User: The target is an RNA polymerase sigma-70 region 2 domain-containing protein from Eubacteriales, possibly just one domain of it: MKPPLKMLIEKYRNNLYTAAFNVCKNAQDAEDVVQDTFLQYWSQKKEFETEQHIRAWLLRVAINKAKNKNNTFFQAKRVPAGGLYGNPGLPVGGVVRIV

The starting binder is this nanobody: QVQLQESGGGLVQAGGSLRLSCAASGTISGIDAIGWYRQAPGKEREFVAAIFDSGFRLYADSVKGRFTISRDNAKNTVYLQMNSLKPEDTAVYYCAVYRHDEESDETYEYWGQGTQVTVSS

Structure prediction before any mutation:
Amino acid sequence: MKPPLKMLIEKYRNNLYTAAFNVCKNAQDAEDVVQDTFLQYWSQKKEFETEQHIRAWLLRVAINKAKNKNNTFFQAKRVPAGGLYGNPGLPVGGVVRIV
Amino acid sequence: QVQLQESGGGLVQAGGSLRLSCAASGTISGIDAIGWYRQAPGKEREFVAAIFDSGFRLYADSVKGRFTISRDNAKNTVYLQMNSLKPEDTAVYYCAVYRHDEESDETYEYWGQGTQVTVSS
């Protein structure tokens, strides 16, 4: 399953913020982590078995990103080259179906 | 069908500002997000910013603190205020709309034709 991103944002954004803040202890860094976590989710094509698996994945990614905020070894890979859903074929006006 | 009209592109000196607009019309119910992508010559298209119907905003790291996305719901129009522009911001900027169709449970992407932004050093 891959629910609409807006539903996941509405449901889990505060949960992710709390988890990230508990690790990085910085409000701005925690907000950045939440954004980056949803960007990573939005950019990947994997479907999950259940919403519980999605929740677990979001939390794991957010906690790992918050740990990296405490480090200087930050890697910048937040947006796929082909767009939000990796759409490679339509840079101009039109309709693209996303599975 | 969703129709998109971008405007506001142009030529500007480094350090300058531009405001892009994207007006959506047609079948506008179920729009989850409206956003901007850009493509520079010889490079792949990259995400810039998006705003969701809830008001939640996403920005690429390369534009955080310099670009601001906003929405006028009365006009179904999204704006990208671009400040402190750099030559690397030079690209064709595309508006994109993400609409969720509840009957098919699928997300559709709609794209504008793009507007050129050129930042000279």

How does it sit on the target?

Expert: The prediction finds no reliable placement for it. All structures and outcomes here are computed, and none comes from an experiment. Residues are numbered sequentially along each chain, without an antibody numbering scheme. Each round makes replacements in the parent, the best binder so far.

User: What does Leu58Gln, in CDR2, do?

Expert: It is disfavored by the calculation. Neither the nonpolar leucine nor the polar glutamine gives a trustworthy pose, so contacts cannot explain why.

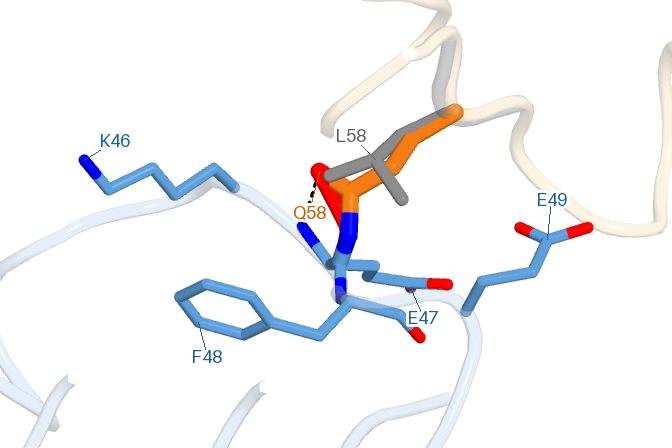
Leu58Gln near target Lys46, Glu47, Phe48 and Glu49, with the old side chain gray, the new one orange and target residues blue. Only one of the repeated predictions is pictured each time, with dashes for its possible hydrogen bonds; the text counts only contacts that most of the models share.

User: And Leu58Tyr?

Expert: Predicted affinity falls. With an aromatic ring here the placement remains uncertain, and the starting design stays the parent.

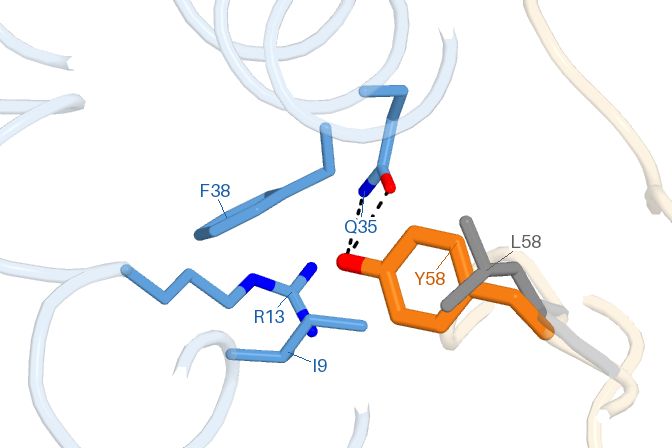
Leu58Tyr with target Ile9, Arg13, Gln35 and Phe38.

User: What about Ala50Tyr + His100Asp?

Expert: The pair underperforms in silico. It adds bulk to CDR2 and negative charge to CDR3, but there is still no dependable pose, and the effects cannot be separated.

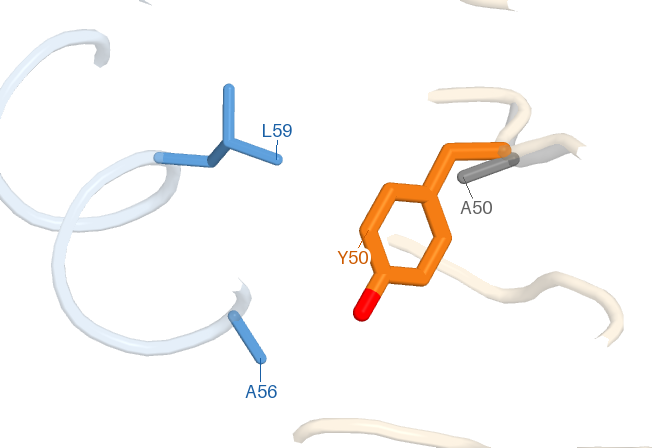
Ala50Tyr with target Ala56 and Leu59.

User: How does Leu58Met fare?

Expert: It is predicted to stabilize the complex and is carried forward. A defined pose appears, with Met58 against the target's helical residues Gln35, Phe38, Leu39 and Trp42. This largely hydrophobic patch probably suits a flexible, nonpolar chain better than branched leucine, polar glutamine or bulky tyrosine.

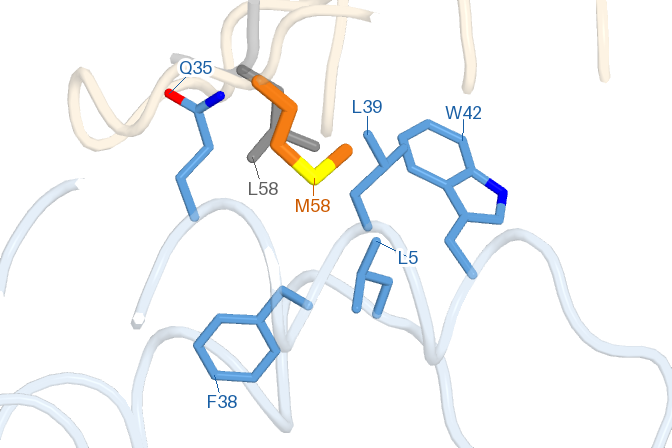
Leu58Met with target Leu5, Gln35, Phe38, Leu39 and Trp42.

User: What happens with His100Tyr + Thr107His, both in CDR3?

Expert: Predicted affinity rises, making this the parent. The pose shifts, and Tyr100 rests on the target's Pro4, which His100 only grazes. Thr107 has no consistent partner, whereas His107 also lies against Pro4 and hydrogen-bonds to the target backbone at Lys2. Rings often stack well on proline, though neither replacement can be credited alone.

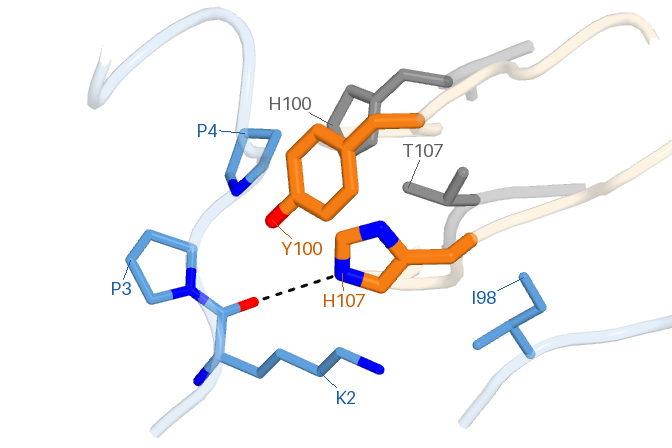
His100Tyr + Thr107His with target Lys2, Pro3, Pro4 and Ile98.

User: And Phe52Thr, in CDR2?

Expert: The calculation disfavors it. Phe52 nestles among the target's Leu5, Lys6, Ile9 and Trp42, while the smaller threonine just brushes Leu5 and Ile9. As the binder moves, its Asp32 trades a salt bridge with target Lys6 for contact with Pro4 and Leu5, including a hydrogen bond to the Leu5 backbone. Binder His107 leaves Pro4. The lost packing seems to outweigh the gains in this parent.

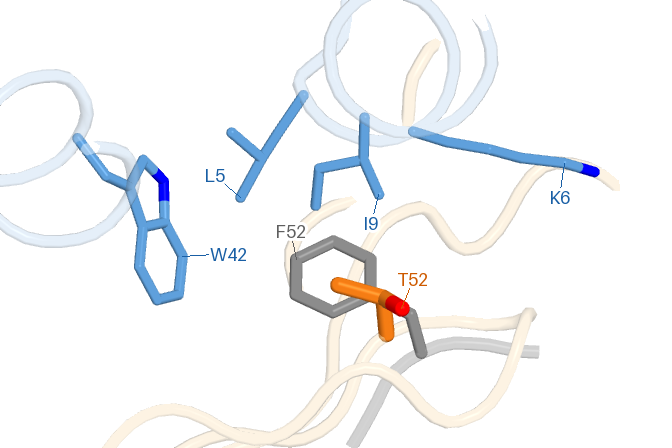
Phe52Thr with target Leu5, Lys6, Ile9 and Trp42.

User: What about Arg57Pro + Glu109Asp?

Expert: Predicted affinity falls sharply, and the pose becomes unreliable. In the parent, CDR2's Arg57 only skims target Gln35 and CDR3's Glu109 has no regular partner, so their contacts do not explain the drop.

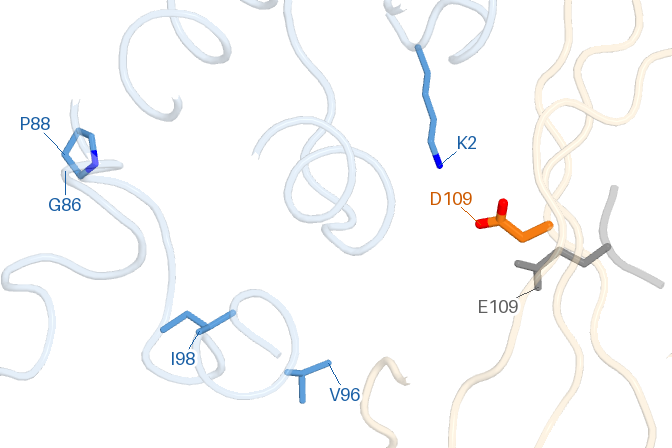
Glu109Asp with target Lys2, Gly86, Pro88, Val96 and Ile98.

User: And Ser54Thr + Tyr98Asp?

Expert: This is strongly disfavored by the calculation, with no settled placement. Ser54 in CDR2 hardly reaches target Arg13, but Tyr98 in CDR3 leans on target Trp42. Exchanging that ring for a short, charged side chain is the likelier cause.

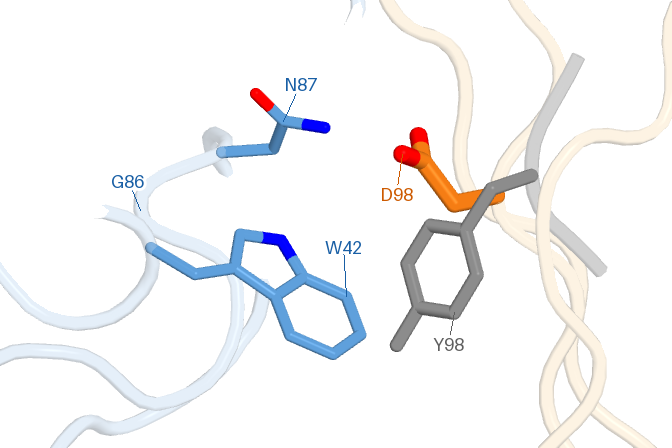
Tyr98Asp with target Trp42, Gly86 and Asn87.

User: What about Ser54Thr + Tyr98Asp + Asp105Gly?

Expert: It underperforms the parent by a wide margin in silico. There is a pose, though a shifted one: Thr54 meets target Glu10 and binder Ala33 meets target Trp42. However, Asp98 scarcely touches Trp42, and binder Asp32 loses its salt bridge to target Lys6. Position 105, in CDR3, makes no lasting contact either way.

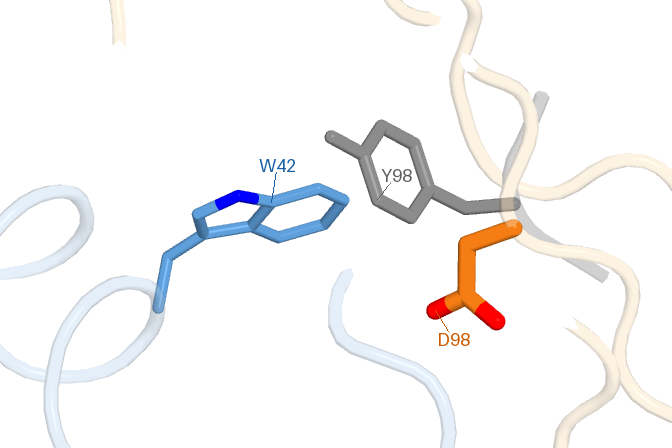
Tyr98Asp with target Trp42.

User: What does Tyr98Asp do alone?

Expert: It is predicted to destabilize the complex greatly, leaving the placement uncertain. This replacement is therefore enough to cause a large drop in this parent, plausibly by removing the aromatic contact with target Trp42.

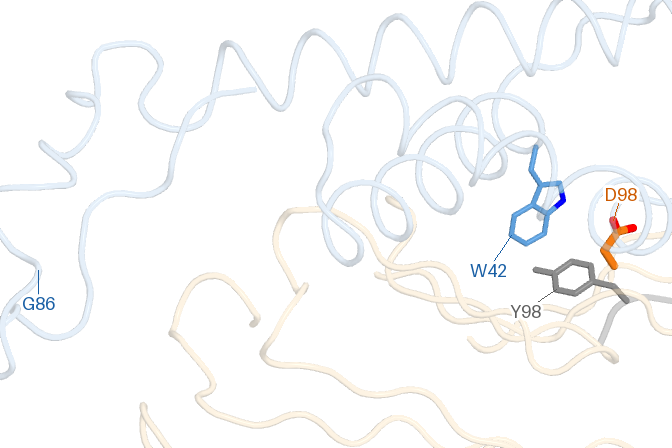
Tyr98Asp with target Trp42 and Gly86.

User: And Glu103Arg, in CDR3?

Expert: Predicted affinity is essentially unchanged, and the parent stays. The pose moves, but neither side chain holds on to the target, which may be why reversing the charge matters so little.

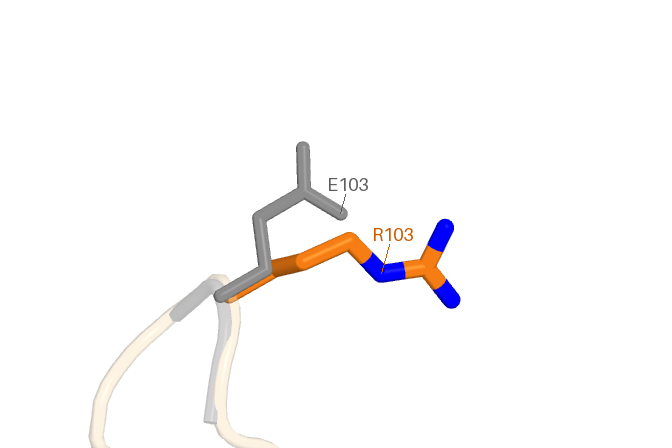
Glu103Arg, with no target residue near enough to be drawn.

User: How about Asp53Ser + Phe56Leu + Tyr59Arg + Tyr98Arg?

Expert: The calculation heavily disfavors the set, and no reliable pose remains. In the parent, Asp53 forms a salt bridge with target Lys6, despite lying near the like-charged Glu10. Phe56 covers target Ile9, Arg13, Val34, Gln35 and Phe38, Tyr59 lightly touches Gln35 and Leu39, and Tyr98 meets Trp42. Losing the charge pair and the rings together is probably costly, but no single replacement can be blamed.

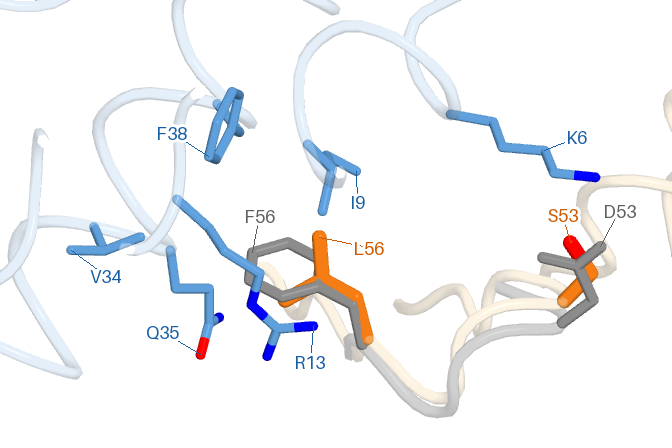
Asp53Ser + Phe56Leu with target Lys6, Ile9, Arg13, Val34, Gln35 and Phe38.

User: What about Tyr98Asp + Glu109Asp?

Expert: Predicted affinity drops steeply, again without a dependable pose. Tyr98's contact with target Trp42 is gone, and shortening the unengaged Glu109 does not compensate.

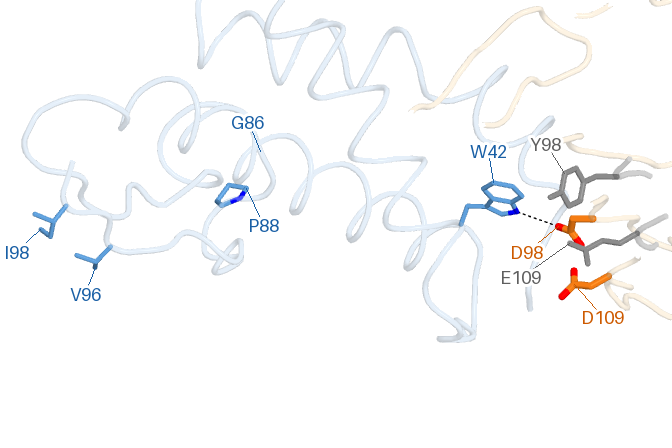
Tyr98Asp + Glu109Asp with target Trp42, Gly86, Pro88, Val96 and Ile98.

User: And Phe52Thr + Tyr98Asp + Glu109Asp?

Expert: This outperforms the parent in silico, and all three replacements are kept. In a shifted pose, Thr52 retains only target Leu5 from the phenylalanine's contacts. Asp98 both touches and hydrogen-bonds to target Trp42, and Asp109 forms a salt bridge with target Lys45. Binder Asp32 again gives up Lys6 for Pro4 and Leu5, hydrogen-bonding to the Leu5 backbone, while His107 leaves Pro4.

Phe52Thr alone and the aspartate pair alone are each disfavored, so the gain depends on combining them. Perhaps removing the ring at 52 lets the binder settle where Asp98 can reach the tryptophan's ring NH.

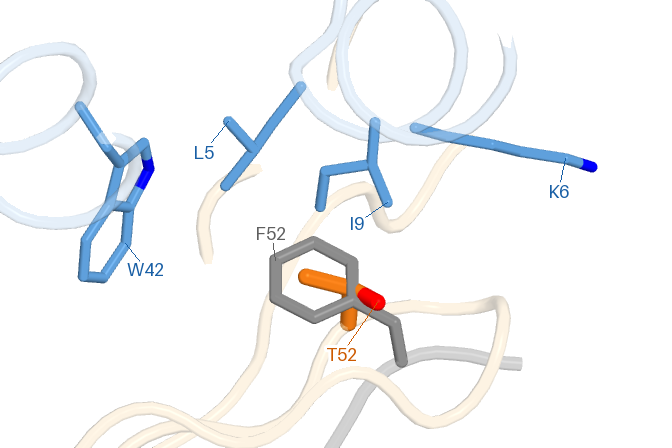
Phe52Thr with target Leu5, Lys6, Ile9 and Trp42.

User: What comes of Ser29Asp + Ser54Thr + Arg57Pro + Asp105Gly?

Expert: The set is favored by the calculation and becomes the parent. The pose shifts again, but the contacts offer little explanation. Position 29, in CDR1, stays unengaged, and Thr54 gains a faint touch on target Lys6. Pro57 only grazes target Gln35, where Arg57 has a backbone hydrogen bond. Gly105 brushes target Lys2, where Asp105 brushes Met1 and Lys2. Proline and glycine might help by altering loop shape, though no replacement is isolated.

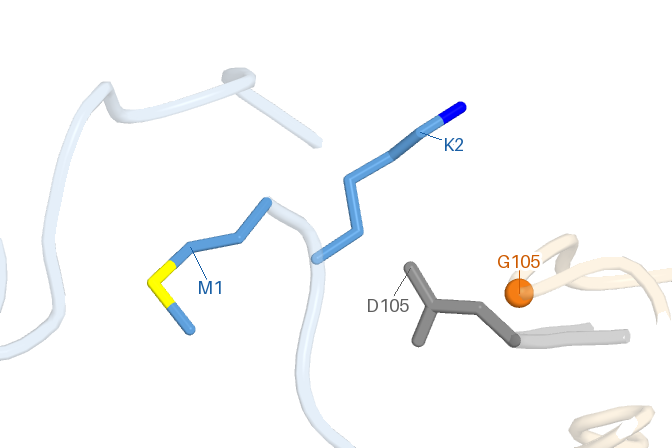
Asp105Gly with target Met1 and Lys2.

User: And Asp32Lys + Asp109His?

Expert: They are predicted to destabilize the complex severely, and the pose is no longer reliable. In the parent, CDR1's Asp32 sits against target Pro4 and Leu5 and hydrogen-bonds to the backbone of Leu5 and Lys6. Lysine cannot accept those bonds and brings positive charge near Lys6. Asp109 has no persistent contact in this parent, so position 32 is the likelier cause, though it is not changed alone.

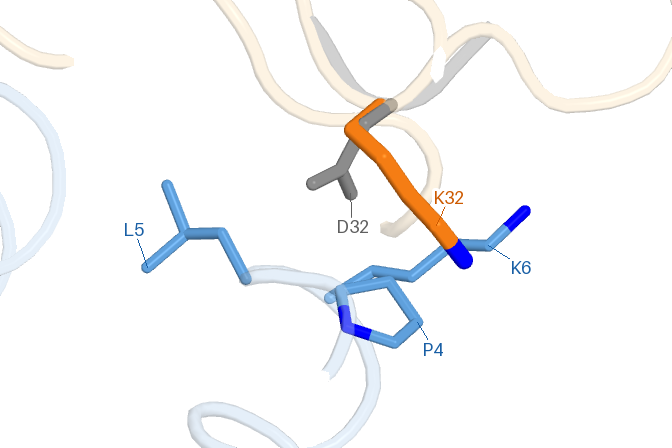
Asp32Lys with target Pro4, Leu5 and Lys6.

User: Which design is best overall?

Expert: The one carrying Ser29Asp + Phe52Thr + Ser54Thr + Arg57Pro + Leu58Met + Tyr98Asp + His100Tyr + Asp105Gly + Thr107His + Glu109Asp. Its predicted affinity is far above the starting design's, and its interface is modelled with confidence.

Its sequence is: QVQLQESGGGLVQAGGSLRLSCAASGTIDGIDAIGWYRQAPGKEREFVAAITDTGFPMYADSVKGRFTISRDNAKNTVYLQMNSLKPEDTAVYYCAVDRYDEESGEHYDYWGQGTQVTVSS

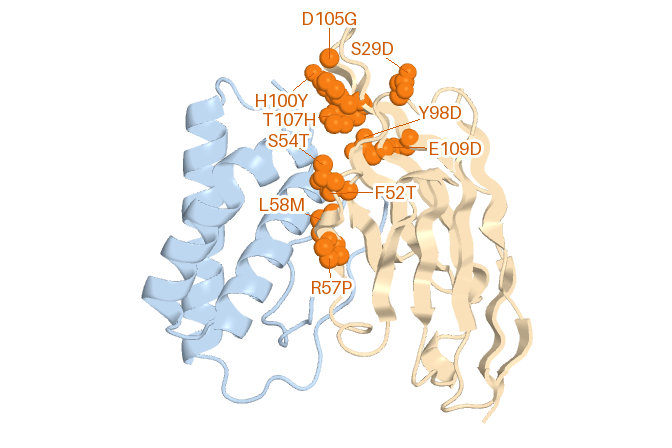
The whole final complex, with the target pale blue, the binder pale orange and side chains that differ from the start as orange spheres.

User: So what does this target want from a binder?

Expert: The predictions favor covering the helical patch around its Leu5, Ile9, Phe38, Leu39 and Trp42 with nonpolar side chains. On the binder, that means flexible Met58, aromatic Phe56 and framework Phe47, with small Ala33 and Ala50 against the tryptophan. Thr52 and hydrogen-bonding Asp98 are favored when introduced together with Asp109.

Along the target's N-terminal stretch, the predictions favor rings and acidic groups. Binder Tyr100 lies on Pro4, His107 bonds to the Lys2 backbone, and Asp32 bonds to the backbone of Leu5 and Lys6. Binder Asp53 and Glu106 pair with target Lys6 and Lys2, respectively. Elsewhere, framework Lys64 pairs with target Asp36, although the binder's Asp61 puts a like charge nearby.

The calculations argue against glutamine or tyrosine at binder position 58, and against Phe52Thr or Tyr98Asp alone. They also suggest, from combined replacements only, avoiding a positive charge at 32 and keeping both the acid at 53 and the ring at 56.